Ranking variants of a minibinder against a DUF218 domain protein

The target is a DUF218 domain-containing protein from Actinomycetes.

Target sequence: MLPVVPAHVDAIVELAGPGLEDRDRLAVELAREHRADYLVQSTLPEDAASGRCLPPQPGITILCFHPDPDTTQGEAEAIEGLARRYNWGSVVLVTTADHAKRATLRVTRCFPGRVYVITSHLPPAYWFRQIPYQWAASAKALLVQRQC

Starting binder sequence: MIVILEFYHPKKDPTVYVAMKSASDDGHTDDPDRIHRDNMALLREAARLIREMEAKGFILLEVEIIL

A model of the two together, with the target as the first chain:
Amino acid sequence: MLPVVPAHVDAIVELAGPGLEDRDRLAVELAREHRADYLVQSTLPEDAASGRCLPPQPGITILCFHPDPDTTQGEAEAIEGLARRYNWGSVVLVTTADHAKRATLRVTRCFPGRVYVITSHLPPAYWFRQIPYQWAASAKALLVQRQC
Amino acid sequence: MIVILEFYHPKKDPTVYVAMKSASDDGHTDDPDRIHRDNMALLREAARLIREMEAKGFILLEVEIIL
């Protein structure tokens, strides 16, 4: 069981990027645990058109899309559209560690619900040497574009 | 206001991000009392989530607050 995501969200959204096999496996594992009613993949235009981007899962709706533009911003806009259409209040994104923070921010600007992100990459042991000095939450105010 | 939380579990593999946006962060609300109330509600919800995740063994690595 993947412990990081609440027991259920409305949609599992696999973002595009390198390491497709690892992301597919993670997204399908969440779906097999019935962690969502929708399993969604950002994929190539031909796979999006066919609707067969991921293997069928019992009781789960498979959705396939190709973002326009073909960027993380385009993916965030597509997720907003799907969330309005299907009335989603929560999603879990499946992506790589190096894109996770950017994906989180981009999607959160477009999607008003709760966003969880799971990555296939774990920070190295260096992380433990930082914790005694950084366990307290840090906060910064940024001048941020609010455009979806 | 957007709050992004980064969590790590020493015994579990993935790093997790959780993001939340205040109800007033919609580009249309400019009532300062409503904005303040919604921002405080978001911060209270973030604190609740942090306590919940820590009870499950997660360690909070970072909090980002974007106005």

All structures and binding changes described here are computer predictions, with none measured in the lab.

D13→H + E64→D is expected to leave binding about as it is. On the binder's second strand, D13 only grazes target S120 and L122, whereas histidine rests against target L2 and P3. On the third strand, shortening E64 to aspartate moves its salt bridge from target K140 to K101. Elsewhere, binder Y8 leaves target L122, and binder D25 loses its salt bridge to target R146. The starting sequence remains the working design, on which each mutant is built until one outperforms it.

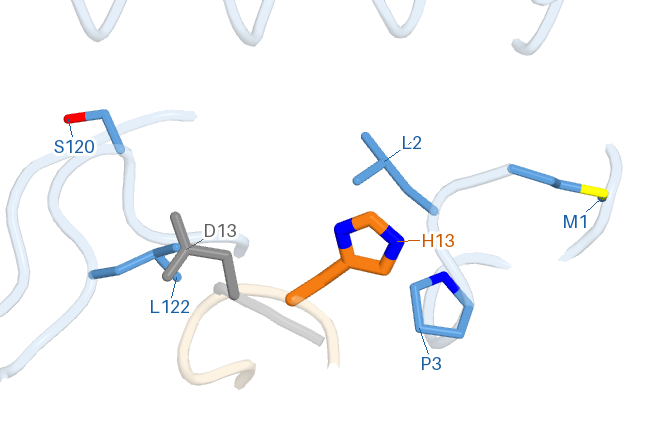
Binder edit D13→H, with the old side chain in gray, the new one in orange, and target residues including L2, P3, S120 and L122 in blue. In every panel, a dashed line is a polar contact in that particular model; some don't hold up in repeat predictions, and the text doesn't count them.

Carrying D25→T, the binder is predicted to attach less firmly. D25 sits in a binder loop and pairs with target R146, a salt bridge that uncharged threonine cannot make. The missing charge may matter, but this mutant cannot be placed reliably on the target, so its contacts are unknown. D25 stays.

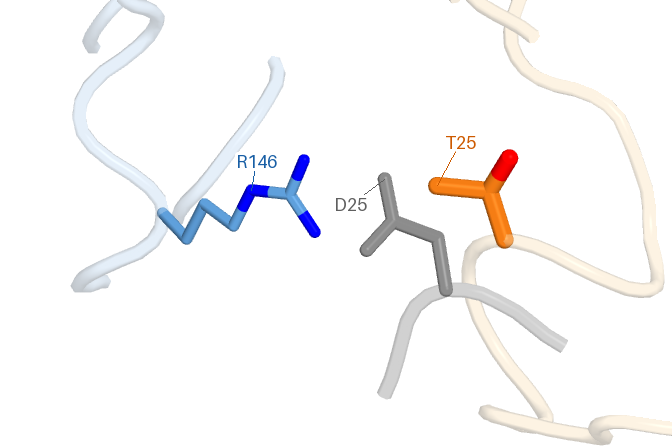
Binder edit D25→T beside target R146.

Introducing P14→S + L49→V greatly raises the binder's predicted affinity. On the second strand, P14 lies against target I118, while serine lies against target P3. Binder position 49, in the helix, only brushes target R114 before and after. Proline lacks a backbone NH and fits poorly in most strands, so serine may let this strand settle more naturally, although neither edit is tested alone. Both enter the working design.

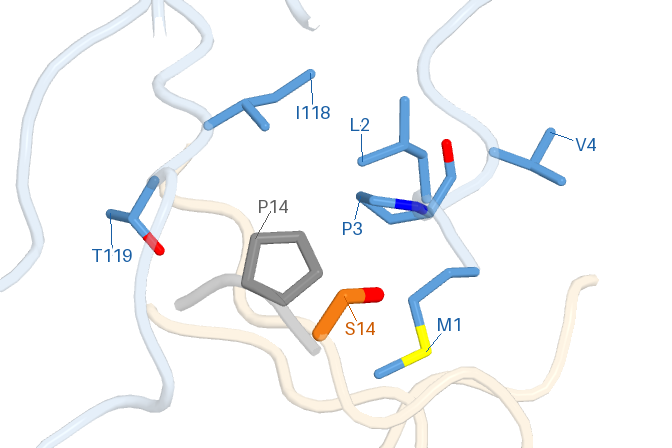
Binder edit P14→S with target M1 through V4, I118 and T119.

The K21→D + F58→K change seems to hurt badly in the prediction. On the second strand, K21 hydrogen-bonds to the backbone of target T108 and R109, while F58, in a loop, leans on target V4. Aspartate cannot donate hydrogen bonds as lysine does, and a lysine at 58 puts charge into a nonpolar contact. Either could be responsible, and the mutant's modelled placement is too uncertain to tell. Neither edit is kept.

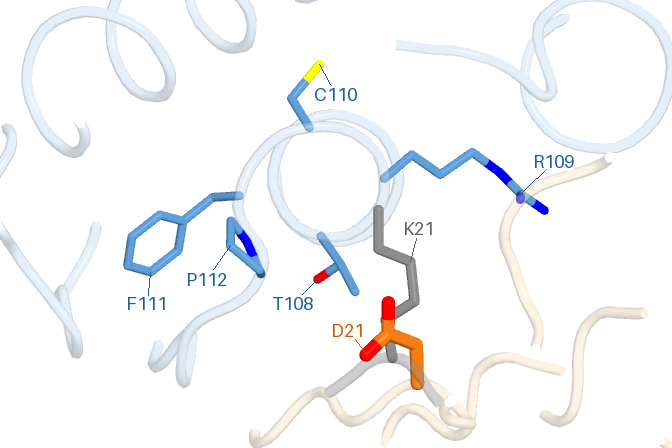
Binder edit K21→D near target T108 through P112.

For the I2→L + S14→A mutant, computed binding deteriorates. Leucine on the first strand meets target T108 and R109 just as isoleucine does, and alanine keeps serine's contact with target P3. The visible loss lies elsewhere, as binder I66 parts from target L105. The contacts at the edited sites do not explain the decline, and the working design stands.

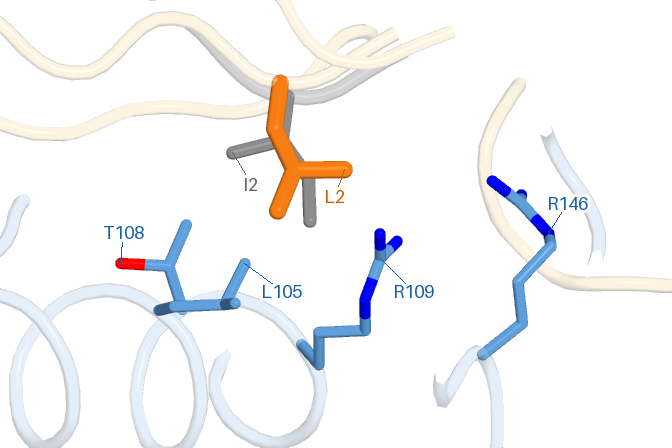
Binder edit I2→L with target L105, T108, R109 and R146.

Introduced into the working design, D25→Y produces a large predicted loss in binding. The loop's salt bridge to target R146 gives way to a bulky ring that only skims target R109 and R146. As this edit comes alone, it suggests that a small acid suits these arginines much better than a neutral aromatic does. The edit is dropped.

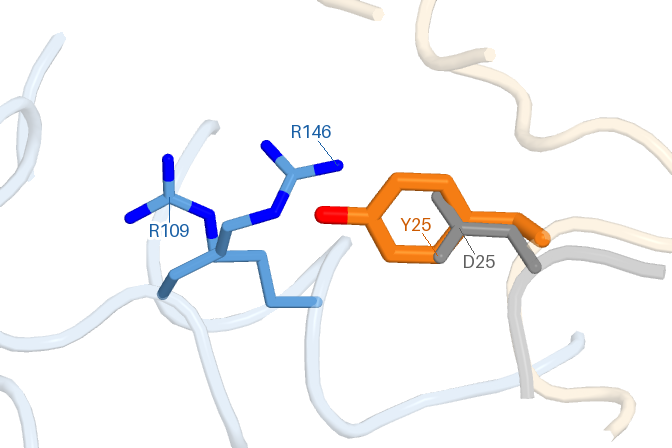
Binder edit D25→Y near target R109 and R146.

D25→I + E45→D is expected to weaken binding sharply. Isoleucine removes the charge facing target R146. In the binder's helix, E45 both lies along target R114 and forms a salt bridge with it, and aspartate keeps that charge on a side chain that may be too short. No dependable model of the complex emerges to separate these effects, and both original acids stay.

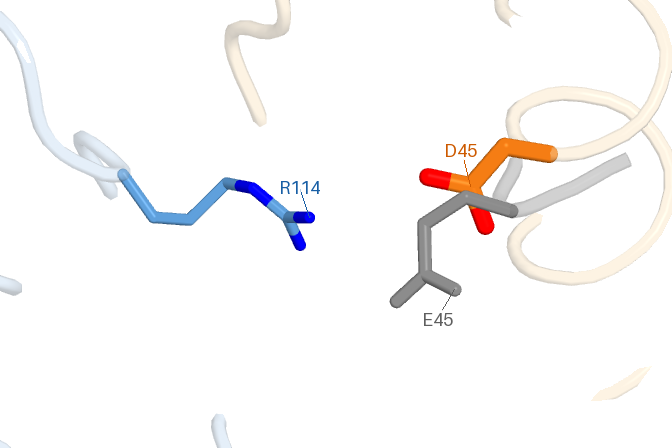
Binder edit E45→D beside target R114.

Carrying T15→V + D25→Q, the binder is predicted to hold on far less firmly. On the second strand, T15 has only glancing contacts, while valine settles against target L122 and Y126. Binder E6 also gains a salt bridge to target R129, and binder Y17 a hydrogen bond to target Y126. Glutamine at 25, however, loses target R146 and finds no lasting partner. The new contacts do not rescue this mutant, which again points to the value of D25, and it is set aside.

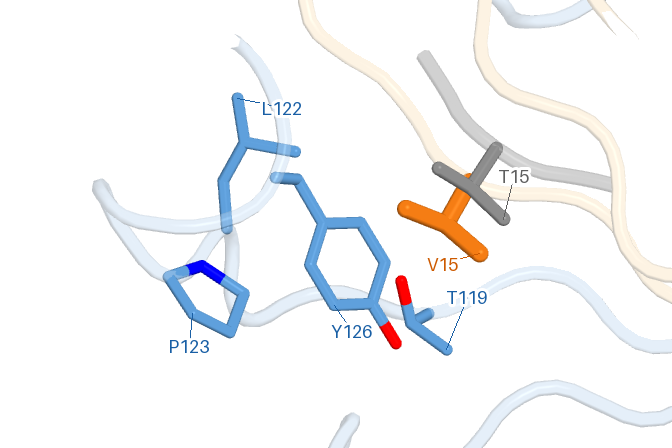
Binder edit T15→V with target T119, L122, P123 and Y126.

Introducing S14→V lowers the binder's modelled affinity. Valine touches target P3 as serine does. Around it, binder H9 reaches target P3 and binder T15 gains hydrogen bonds to the backbone of target T119 and H121, but binder F58 loses target V4. Valine normally favors strands, so strand preference alone cannot explain this position. A small polar side chain may fit the local arrangement better, and S14 is retained.

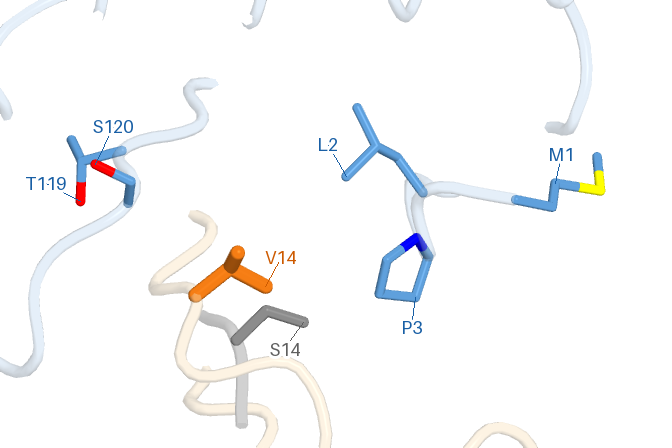
Binder edit S14→V with target M1 through P3, T119 and S120.

The A19→I change seems to do serious harm to predicted binding. On the second strand, A19 pairs its backbone with target V115 and rests its methyl group on target T108. A large branched side chain probably has no room there and could force the paired strands apart. That remains an inference, since the mutant has no trustworthy bound structure. It is not carried forward.

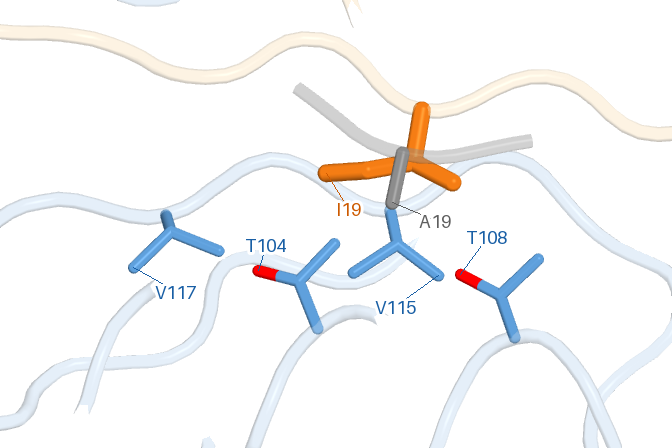
Binder edit A19→I with target T104, T108, V115 and V117.

For the L67→F mutant, predicted binding persists almost unchanged. The binder's last residue makes only fleeting contact, with target K140 and R146 as leucine and with R146 as phenylalanine. The salt bridge from binder D25 to target R146 disappears without a clear cost, as in the first mutant, so that bridge alone may not explain why replacing D25 is harmful. The working design keeps L67.

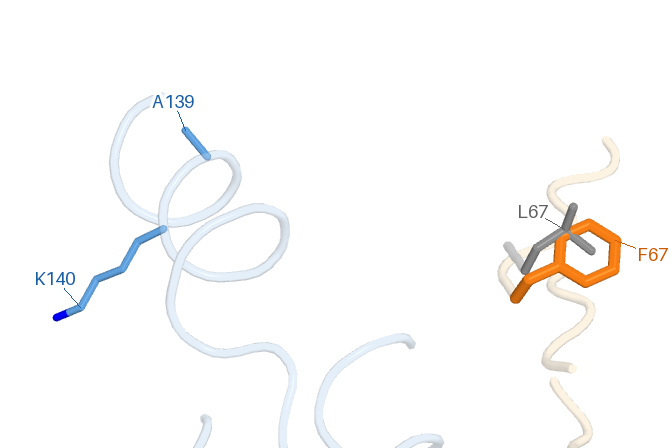
Binder edit L67→F near target A139 and K140.

Introduced into the working design, I66→V produces little net change in computed binding. On the third strand, isoleucine contacts target L105, and valine contacts both L105 and L142. This nonpolar patch appears to accept either branched aliphatic side chain. With no advantage to valine, I66 stays.

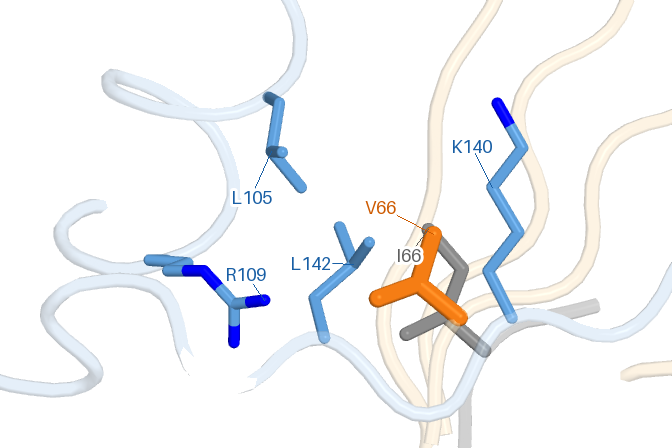
Binder edit I66→V with target L105, R109, K140 and L142.

L61→S is expected to leave binding much as it is. This third-strand leucine lightly brushes target Y133 and Q134, and serine makes no consistent contact. The binder shifts on the target, but the leucine apparently contributes little in this design. The edit is not adopted.

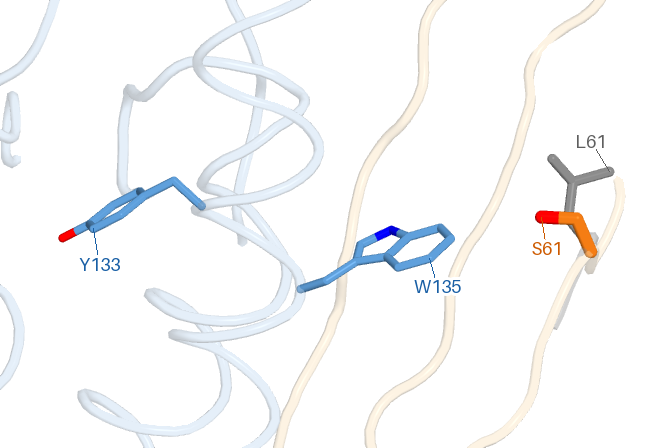
Binder edit L61→S near target Y133 and W135.

Carrying Y8→S + V18→N, the binder is predicted to attach much more weakly. First-strand position 8 has no stable target contact with either residue. On the second strand, asparagine still meets target Y116, but offers the ring a polar amide in place of valine's nonpolar surface. The binder shifts, its D13 and T15 gain hydrogen bonds to target H121 and T119 respectively, and its D25 loses target R146. Poorer packing or a less stable binder sheet could be the cause. Both edits are discarded.

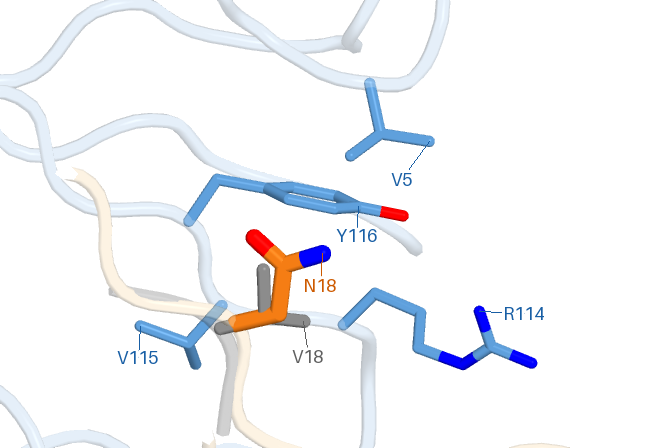
Binder edit V18→N with target V5 and R114 through Y116.

Introducing K12→R roughly preserves the binder's predicted affinity. This loop residue trades a contact with target V4 for one with target M1. Both side chains are long and positive, and the target's N-terminal stretch seems to accommodate either. K12 stays.

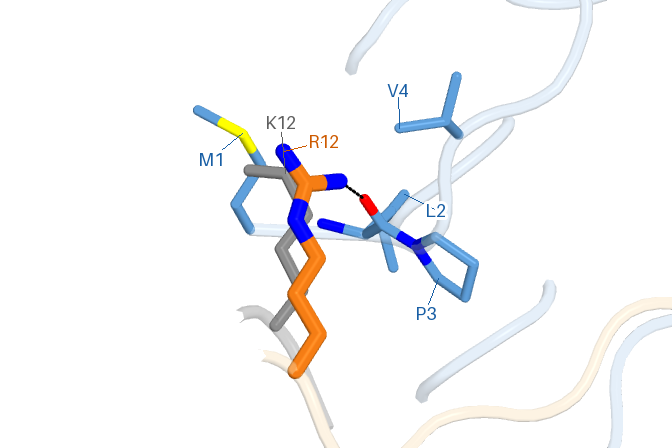
Binder edit K12→R beside target M1 through V4.

The A19→G change seems to help, according to the prediction. Glycine keeps the backbone pairing with target V115 but gives up alanine's contact with target T108. Binder Y17 gains contact with target T104, while binder K21 loses its hydrogen bond to the backbone of target T108. With glycine ahead of alanine and isoleucine far behind, the likely reading is that less bulk lets the strand sit more snugly against the target helix. G19 joins the working design.

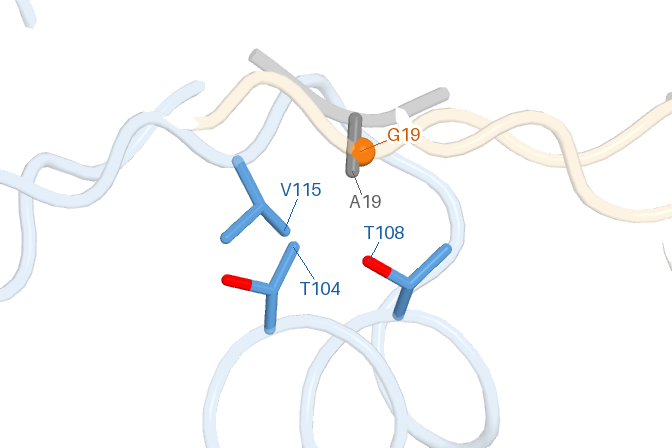
Binder edit A19→G with target T104, T108 and V115.

For the V18→M + I66→Y mutant, modelled binding deteriorates steeply. Methionine keeps valine's contact with target Y116. I66 now touches both target L105 and L142, and tyrosine retains only L105. New contacts from binder V16 to target P3 and from binder E64 to target K101 do not compensate. Both edits replace compact branched residues with larger ones, which may fit poorly, but their effects cannot be separated. Neither is kept.

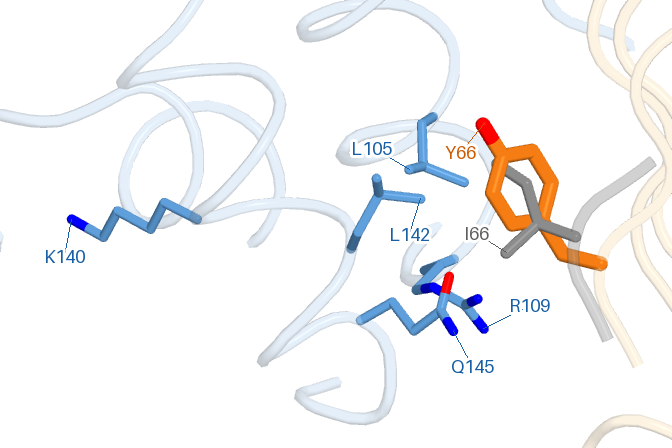
Binder edit I66→Y with target L105, R109, K140, L142 and Q145.

Introduced into the working design, K12→W + Y17→V produces a loss in predicted binding. Tryptophan moves the loop contact from target V4 to P3. On the second strand, Y17 spans target A100, K101, T104 and V117, whereas valine keeps the backbone pairing with V117 but packs against T104 alone. Binder E6 gains a salt bridge to target K101 and a contact with target Y126, while binder E64 loses its bridge to K101. Losing the broad ring is a plausible cause, though it is not isolated. The working design is unchanged.

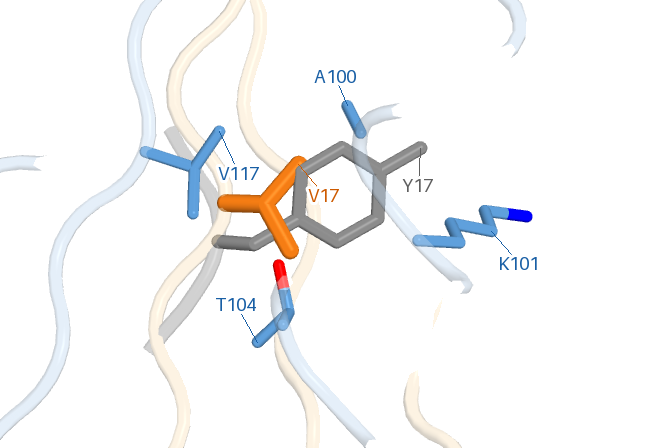
Binder edit Y17→V with target A100, K101, T104 and V117.

V16→T + V63→Q is expected to weaken binding. On the second strand, V16 only skims target P3, V117 and I118, while threonine adds a hydrogen bond to the backbone of V117. Binder V18 also gains contact with target R114. On the third strand, however, V63 pairs its backbone with target S138, and glutamine holds no lasting contact. Valine may help keep that strand in shape for pairing, though the threonine could share the blame. Both edits are left out.

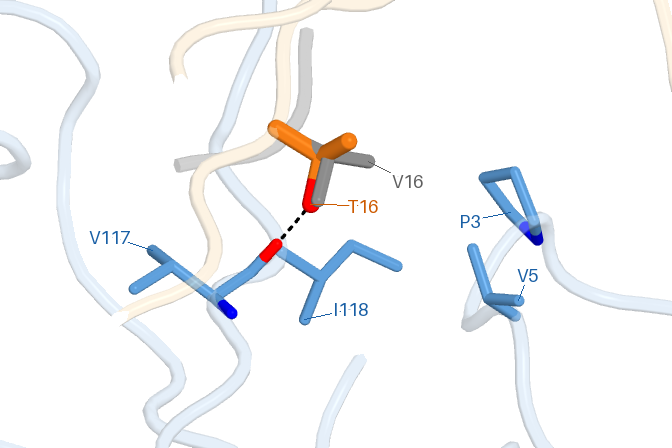
Binder edit V16→T with target P3, V5, V117 and I118.

The best design overall carries P14→S + L49→V + A19→G. It is predicted to bind far better than the start, and its interface is modelled with confidence.

Final binder sequence: MIVILEFYHPKKDSTVYVGMKSASDDGHTDDPDRIHRDNMALLREAARVIREMEAKGFILLEVEIIL

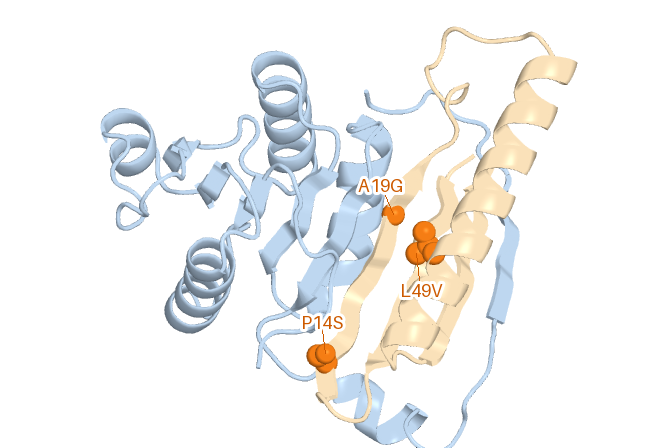
The whole final complex, with the target in pale blue, the binder in pale orange, and side chains that differ from the start as orange spheres.

The predictions favor a binder that pairs its strands with the target's, joining binder Y17 and G19 to target V117 and V115, and binder V63 and I65 to target S138 and K140. Along the binder's second strand, they prefer glycine at 19 and disfavor bulk there. Serine at 14 outranks valine and, in combination with other edits, proline and alanine. Paired edits also suggest keeping a broad aromatic at 17 and compact, branched nonpolar residues at 18, 63 and 66, where the last can be isoleucine or valine.

Around those strands, the most consistent preference is for aspartate at binder position 25. Every mutant replacing it fares worse, even though its salt bridge to target R146 comes and goes and is not among the final contacts. With less certainty, the predictions support binder E45 against target R114, binder K21 as a hydrogen bond donor to the end of the target helix, and binder F58 against target V4. Binder positions 12, 13, 61, 64 and 67 tolerate the substitutions tried. The changes to avoid are those that crowd the paired strands or remove the loop's acid, and extra contacts elsewhere are no assurance of better predicted binding.